Editing a nanobody against a Bradyrhizobium DUF2934 protein

The target was a DUF2934 domain-containing protein from Bradyrhizobium: MQSAFIDHLSGLRRLEHQLRLARRAAALITDQATAKRLEEFAGEISLRVCRLKLESLEHETRRRAYELWERAARPHGRDAEFWLRAEREVVDQAKLGSCGG

The starting nanobody, numbered sequentially rather than by an antibody scheme, was: QVQLVESGGGLVQAGGSLRLSCAASGFIQYVISEHWYRQAPGKEREWVAAITYAGGRTHYADSVKGRFTISRDNAKNTVYLQMNSLKPEDTAVYYCNVRLLSSSGRIEDYWGQGTQVTVSA

In silico complex, binder last:
Amino acid sequence: MQSAFIDHLSGLRRLEHQLRLARRAAALITDQATAKRLEEFAGEISLRVCRLKLESLEHETRRRAYELWERAARPHGRDAEFWLRAEREVVDQAKLGSCGG
Amino acid sequence: QVQLVESGGGLVQAGGSLRLSCAASGFIQYVISEHWYRQAPGKEREWVAAITYAGGRTHYADSVKGRFTISRDNAKNTVYLQMNSLKPEDTAVYYCNVRLLSSSGRIEDYWGQGTQVTVSA
Repeated sequence: MQSAFIDHLSGLRRLEHQLRLARRAAALITDQATAKRLEEFAGEISLRVCRLKLESLEHETRRRAYELWERAARPHGRDAEFWLRAEREVVDQAKLGSCGG
Repeated sequence: QVQLVESGGGLVQAGGSLRLSCAASGFIQYVISEHWYRQAPGKEREWVAAITYAGGRTHYADSVKGRFTISRDNAKNTVYLQMNSLKPEDTAVYYCNVRLLSSSGRIEDYWGQGTQVTVSA
């Protein structure tokens, strides 16, 4: 499970690199047809990057919820309460700008 | 623009069931999570349930766990709240909330107008 998540992050880094390269190439290409194909490719990669980032965000939220629960002396019940607090913390601080257009 | 429209509220006797819908329109590509909240007269708004976009995990407030089920139909961009074994204490206006990532990387919250649920003894 941890190994699969580490592989997930490696895949994210590779896609982010491809996205940067595709965007740079599209900005330098003067042929309209070629530039359009590169922009479409970059769009496809951007969607995949966003999906992976959202999955990472969910993983971080679960981890943070566990930390909050431990800090509270591991109370019985209240799992959703700690998840909700964690989700607010993690998501409100997230920087996922590469997912925007 | 994202717009949320709740429906499915109404009057029901204790022990009955209702299914709330929250239909989303507009450009919705980067949703993080969807929530239901409720607010009874004179009370603070209370969180009820959530479903995450990635992984599809669900979470429930203790007061509704086992009775309410949140689900999502991605094809219709609609979130549902199935409410079973309703109690008078569940009487409230129910609001759906979508948390999404804006193009600037900031979190934006969208809220529906609310739908009234009234559970009579």

All structures and outcomes below are model predictions, and none was checked by experiment.

The first candidate carried T52->S in CDR2, where the threonine hydrogen-bonded to target E58 and lay against target W83. Predicted binding was essentially unchanged. Serine lost the hydrogen bond and only grazed W83, so these contacts seemed dispensable. The starting design remained the parent sequence.

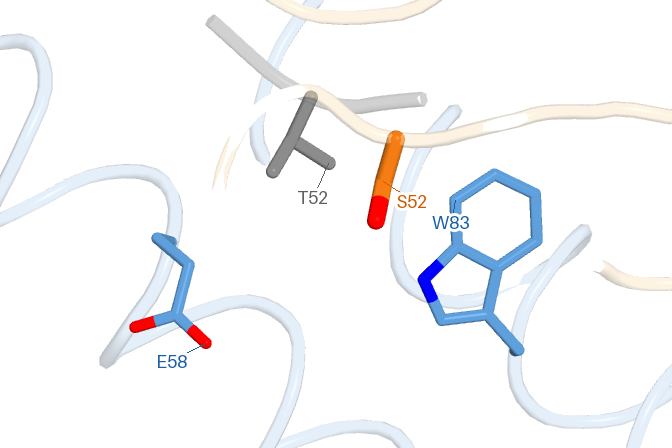
T52->S beside target E58 and W83, with the old side chain gray, the new one orange and target residues blue. Throughout, dashed lines are the polar contacts of just the one model drawn; some don't hold up in repeat predictions, and the text doesn't count them.

G55->L/R57->W altered CDR2 at two sites. The glycine had brushed target E58, while the arginine formed a salt bridge with E58 but pressed against the like-charged target R62. The pair was predicted to stabilize the complex and became the parent sequence. Binder L55 rested on target E55, E58 and H59, and binder W57 covered target E58, H59 and R62. The backbones of binder A54 and L55 gained hydrogen bonds to E58. Added packing and relief of repulsion may both have helped, though neither edit was tried alone.

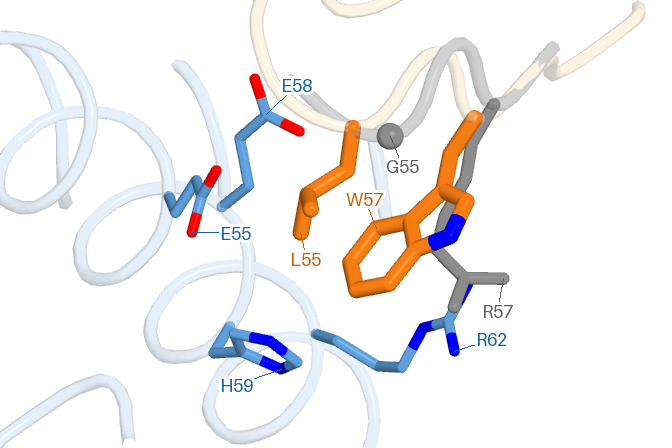
G55->L/R57->W with target E55, E58, H59 and R62.

In CDR3, R99->A removed an arginine that paired with target D92 and sat near the positive target R88. Predicted affinity stayed about level, and the edit was not kept. Alanine just reached R88, while binder I32 and I107 gained contact with target E87 and R88, respectively. Losing an attraction and a repulsion together may have evened out.

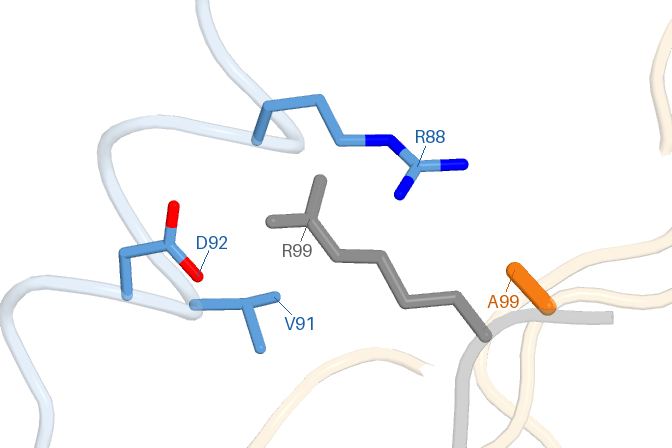
R99->A with target R88, V91 and D92.

L101->I changed a CDR3 leucine that lay against target L96 and C99. This candidate scored alongside the parent sequence and did not replace it. Isoleucine held the same contacts, suggesting that this nonpolar patch accepted either branching pattern.

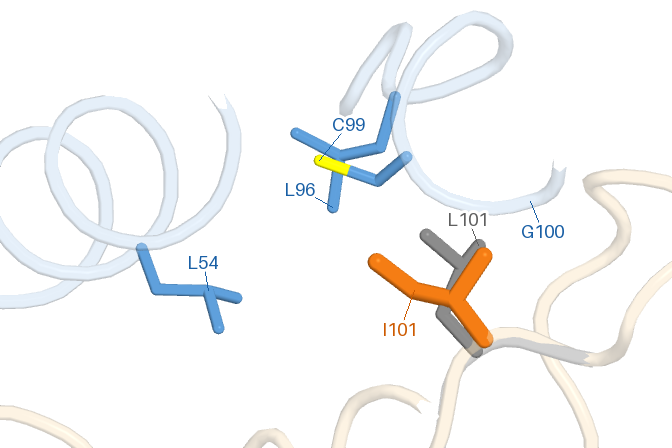
L101->I with target L54, L96, C99 and G100.

I32->L edited a CDR1 isoleucine in contact with target V91. Predicted affinity was higher, and the edit was carried forward. Leucine made only light contacts, spread over target L54, L57, E58, E87 and V91, while binder Y30 gained target L54 and G100 and left C99. The loop may have seated better, but the contacts did not clearly explain the gain.

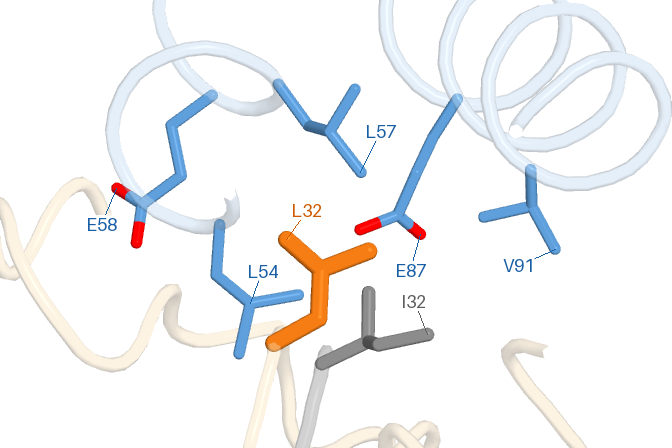
I32->L with target L54, L57, E58, E87 and V91.

Q29->G removed a CDR1 side chain from a residue whose backbone hydrogen-bonded to target R51. Predicted binding was sharply reduced, and the edit was dropped. Glycine made no lasting contact, and the bond from binder H35 to target E87 also disappeared. Since the R51 bond came from the backbone, glycine's flexibility may have unsettled the loop that presented it.

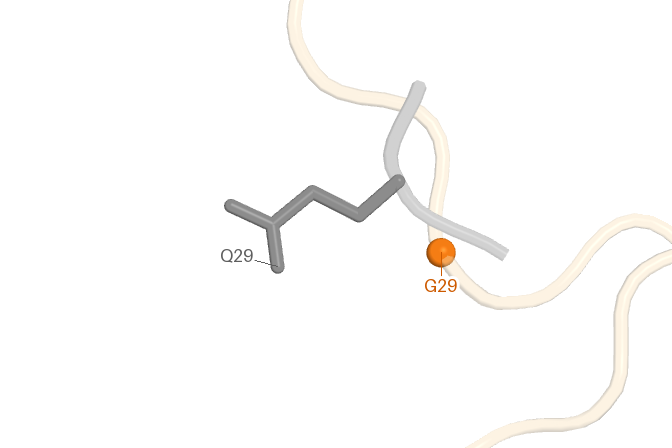
Q29->G, with the old binder overlaid on the new pose and no target residue near enough to draw.

Y53->D/L55->Y came next, in CDR2. Both old residues bonded to target E58 through their backbones, and the leucine also lay against target E55, E58 and H59. Predicted binding was about the same, so the parent sequence stood. Both backbone bonds survived, and the new tyrosine added hydrogen bonds to target E55 and H59. Losses elsewhere, including the salt bridge from binder D109 to target R88, may have offset them.

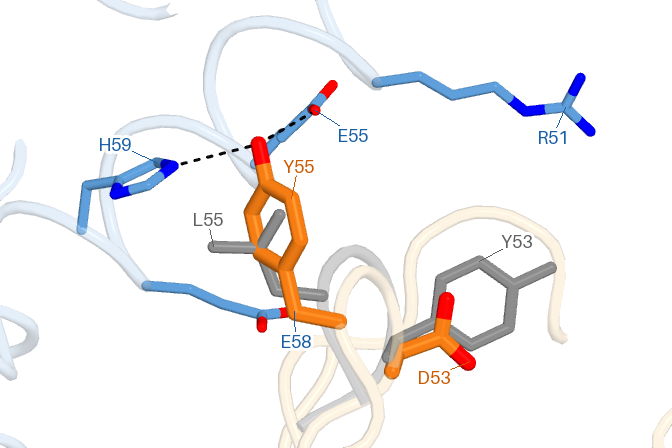
Y53->D/L55->Y with target R51, E55, E58 and H59.

H59->Y replaced the binder's CDR2 histidine, which both leaned on and hydrogen-bonded to target W83. The edit was predicted to destabilize the complex strongly and was discarded. Tyrosine still touched W83 but made no hydrogen bond, and binder H35 lost its bond to target E87. The site probably needed the size and polar geometry of histidine, which a larger aromatic ring could not supply.

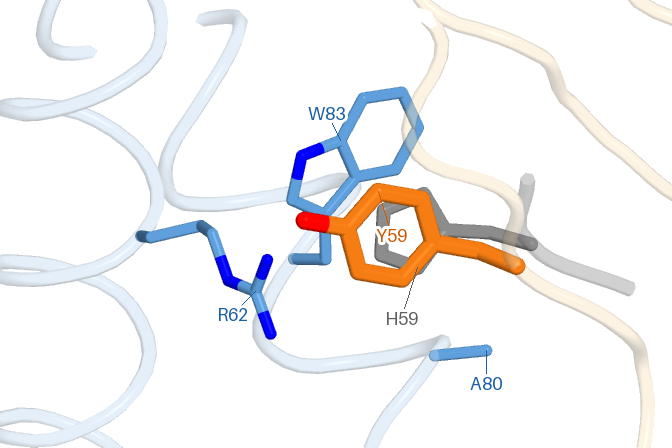
H59->Y with target R62, A80 and W83.

Y30->G/L32->W changed two CDR1 residues. The tyrosine spanned target L47, C50, R51, L54 and G100, and the leucine lightly touched target L54, L57, E58, E87 and V91. The candidate scored far below the parent sequence and was set aside. Tryptophan made firmer contacts with L57, E58, E87 and V91 and hydrogen-bonded to E87, but glycine only skimmed target C50, L54 and C99. Losing the broad ring was a plausible cause, although crowding by tryptophan could not be excluded.

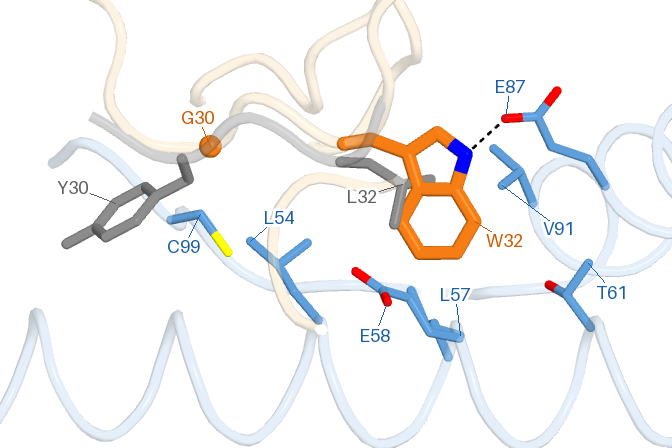
Y30->G/L32->W with target L54, L57, E58, E87, V91 and C99.

S33->D/I107->L replaced a CDR1 serine hydrogen-bonded to target E87 and a CDR3 isoleucine resting on target V91. Predicted affinity was much lower, and neither edit was retained. Aspartate put a negative charge beside E87, binder H35 lost its bond to that glutamate, and the leucine had no persistent target contact. Repulsion and lost packing could each have contributed.

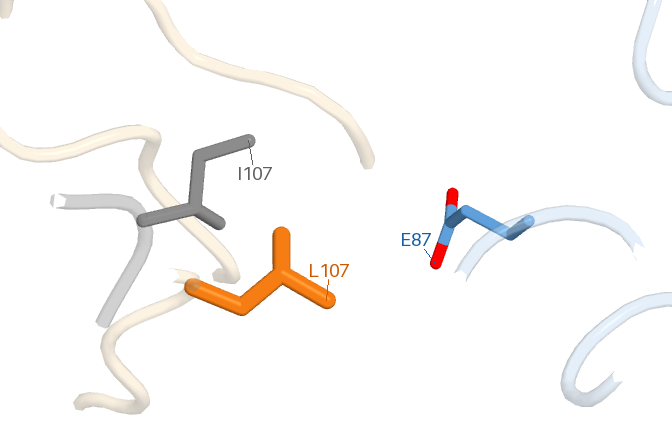
I107->L, with the old binder overlaid on the new pose and target E87 drawn.

R99->A was tried again, now in the parent sequence containing L32. Here the binder's arginine formed a salt bridge with target E87, while still lying near target R88. This time predicted binding was greatly reduced, and the arginine stayed. Alanine again only grazed R88. Binder H35 lost its bond to E87 in both attempts, so that loss could not explain the difference. The arginine apparently mattered more when its partner was E87 than when it was D92.

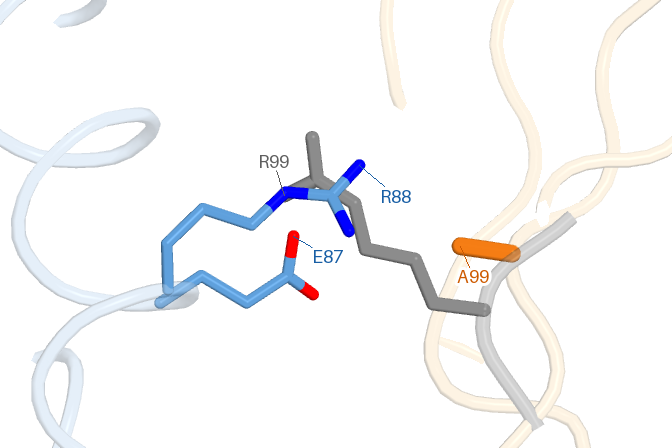
R99->A with target E87 and R88.

Y30->L altered only the CDR1 tyrosine that stretched across target L47, C50, R51, L54 and G100. The candidate scored well below the parent sequence, with a large drop, and was not adopted. Leucine gave up all those contacts and settled on target C99. Together with the earlier glycine variant, this suggested that the surface wanted a wide aromatic ring, and that hydrophobicity alone was insufficient.

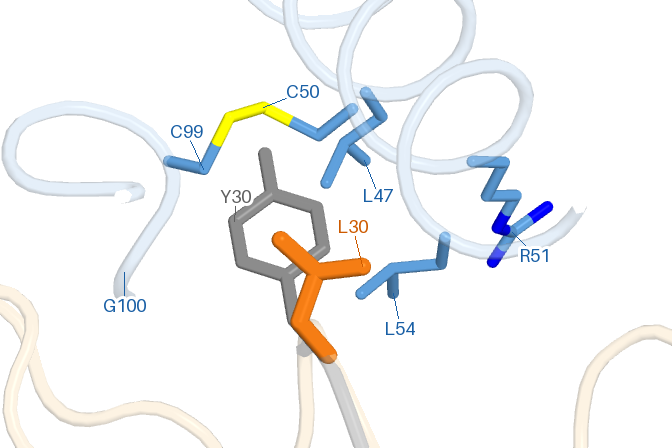
Y30->L with target L47, C50, R51, L54, C99 and G100.

L55->I/S102->G combined edits to the CDR2 leucine lying on target E55, E58 and H59 and a CDR3 serine at the edge of target G100. Predicted affinity was lower, leaving the parent sequence in place. Isoleucine kept the leucine's contacts, including the backbone bond to E58, while glycine lost touch with the target. These small differences did not explain the decline or show which edit caused it.

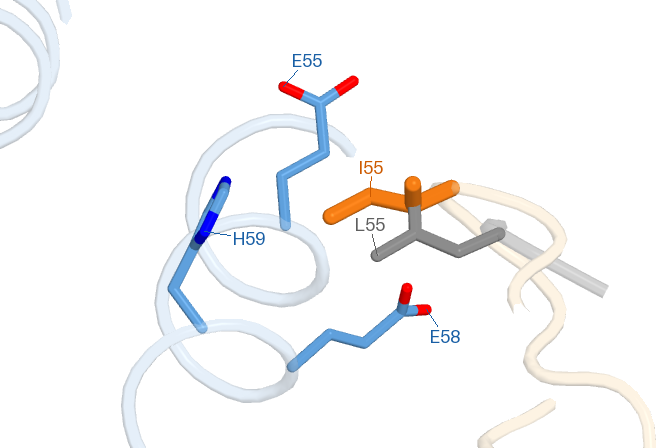
L55->I with target E55, E58 and H59.

In H35->N/I107->M, the outgoing CDR1 histidine lay against target W83 and hydrogen-bonded to target E87, and the CDR3 isoleucine touched target V91. A large destabilization of the complex was predicted, and the pair was dropped. Methionine kept V91 and also reached E87, whereas asparagine held neither of the histidine's partners. The smaller residue at binder position 35 was the likelier cause, though it was not isolated.

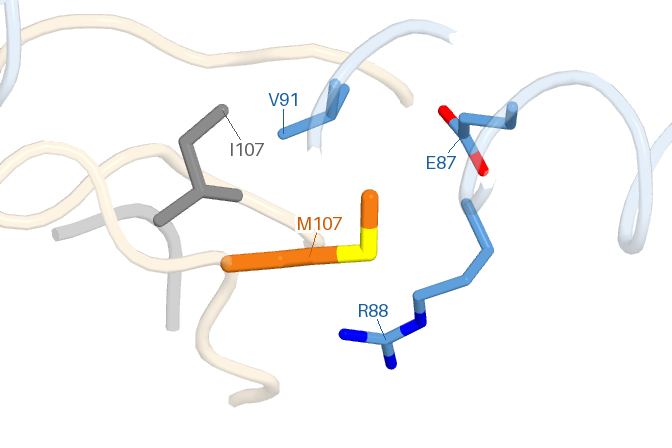
I107->M, with the old binder overlaid on the new pose and target E87, R88 and V91 drawn.

L101->F/D109->E enlarged two CDR3 residues. The leucine sat among target L54, L96, C99 and G100, and the aspartate formed a salt bridge with target R88. Predicted binding was reduced, so neither edit went forward. Phenylalanine traded C99 and G100 for target L57 and A94, and glutamate made only glancing contact with R88. Keeping the charge did not keep the salt bridge, perhaps because the longer side chain fitted poorly, but the shifted hydrophobic packing could also have been responsible.

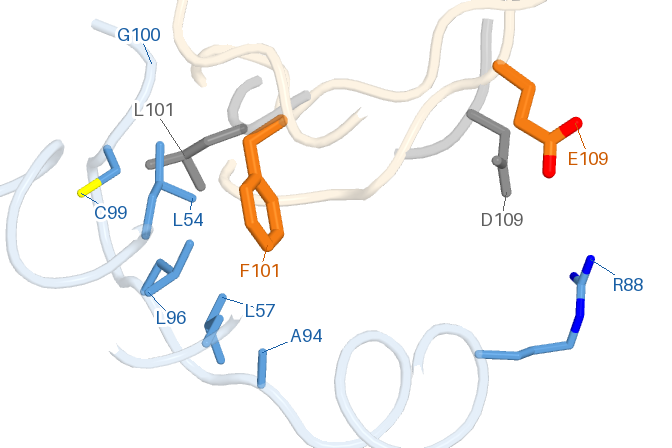
L101->F/D109->E with target L54, L57, R88, A94, L96, C99 and G100.

L55->R put a positive charge in CDR2, where the leucine contacted target E55, E58 and H59. Predicted affinity hardly moved, and the leucine was retained. Arginine formed a salt bridge with E55 and kept the backbone bond to E58, but no longer lay against target H59. The ion pair may only have repaid the lost packing and the cost of ordering a long side chain.

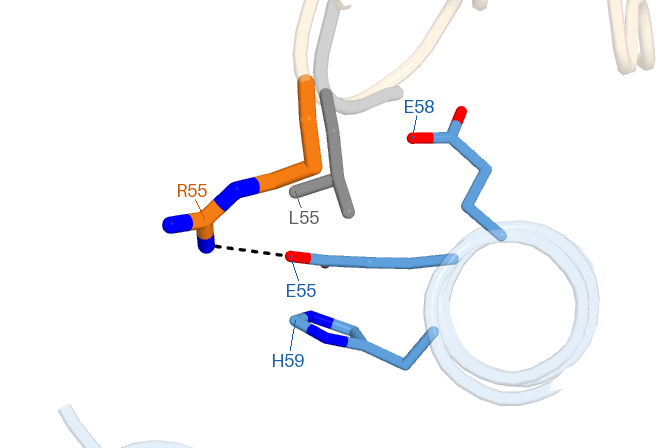
L55->R with target E55, E58 and H59.

G105->K added a side chain to a CDR3 glycine that skirted target L96, G97 and C99. The edit was predicted to destabilize the complex greatly and was not kept. Lysine merely brushed target A94, L96 and G97 and found no charged partner, while binder Y30 slipped off target L54. The loop may have needed glycine's small size or backbone freedom.

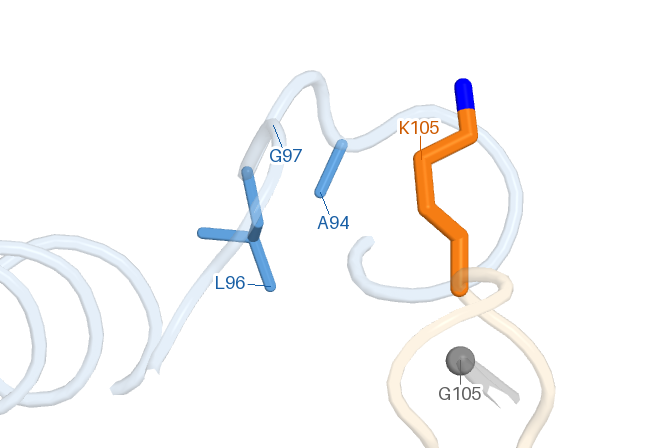
G105->K, with the old binder overlaid on the new pose and target A94, L96 and G97 drawn.

S33->D was then made alone, replacing the CDR1 serine bonded to target E87. It scored below the parent sequence and was discarded. Aspartate gained a hydrogen bond to target W83 but sat near the like-charged E87. Binder H35 lost both of those partners, and framework W47 of the binder left target L84. Repulsion probably disturbed this cluster. The drop was smaller than with S33->D/I107->L, suggesting that the leucine had added a penalty there.

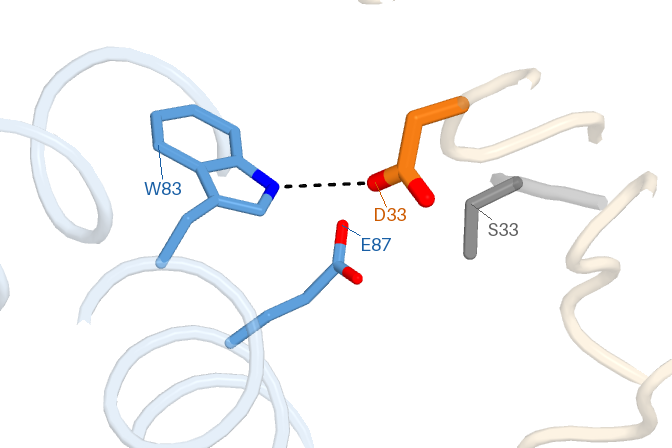
S33->D with target W83 and E87.

L55->N placed a small amide in CDR2, where the leucine lay on target E55, E58 and H59 and bonded to E58 through its backbone. Predicted binding was improved, and this became the parent sequence. Asparagine gave up the packing but kept the backbone bond and added a side-chain hydrogen bond to E58. Binder W57 regained target H59, and binder L32 settled against target L54. Since tyrosine and arginine had made polar contacts with E55 without a net gain, bonding specifically to E58 may have been what counted.

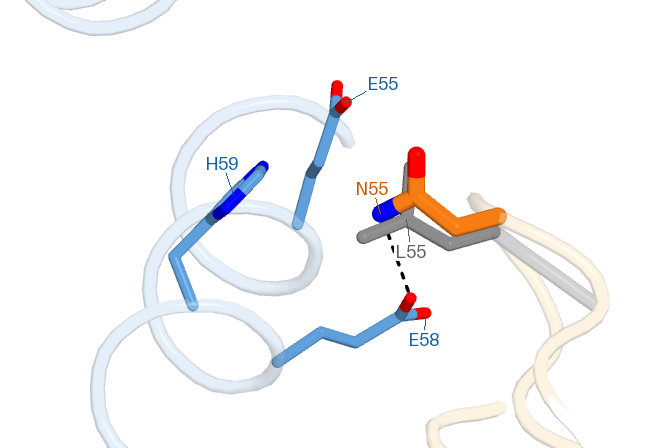
L55->N with target E55, E58 and H59.

The best design overall carried I32->L/G55->N/R57->W. It scored far above the starting nanobody, and its interface was predicted with confidence: QVQLVESGGGLVQAGGSLRLSCAASGFIQYVLSEHWYRQAPGKEREWVAAITYANGWTHYADSVKGRFTISRDNAKNTVYLQMNSLKPEDTAVYYCNVRLLSSSGRIEDYWGQGTQVTVSA

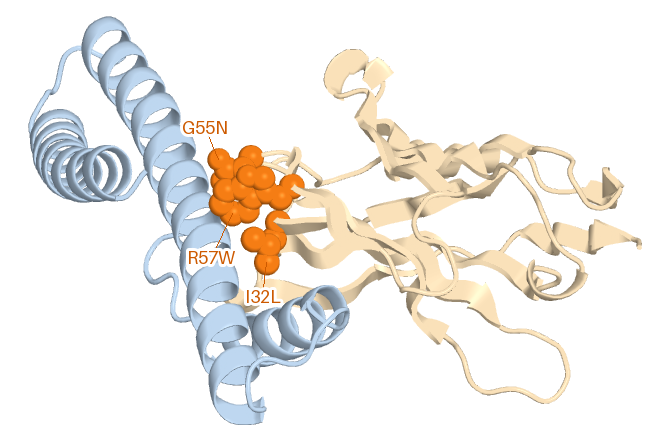
The whole final complex, with the target pale blue, the binder pale orange and side chains that differ from the start as orange spheres.

Against this target, the predictions favored hydrogen bonds from CDR2 to target E58, supplied by the backbone of binder positions 53 to 55 and by a small amide at 55. Tryptophan at binder 57 covered target E58, H59 and R62, although its benefit was seen only in a paired edit. Around target W83 and E87, the preferred binder residues were histidines at 35 and 59, a small neutral hydrogen-bond donor at 33 and, once L32 was present, arginine at 99. Aspartate at binder 109 paired with target R88.

On the nonpolar surfaces, the predictions favored a broad aromatic ring at binder 30 against target L47, C50 and L54, leucine at 32 against L54, leucine or isoleucine at 101 against target L96 and C99, and isoleucine at 107 against target V91. They disfavored a negative charge beside target E87, a smaller residue at binder 30, tyrosine at 59, glycine at 29 and lysine in place of the glycine at 105.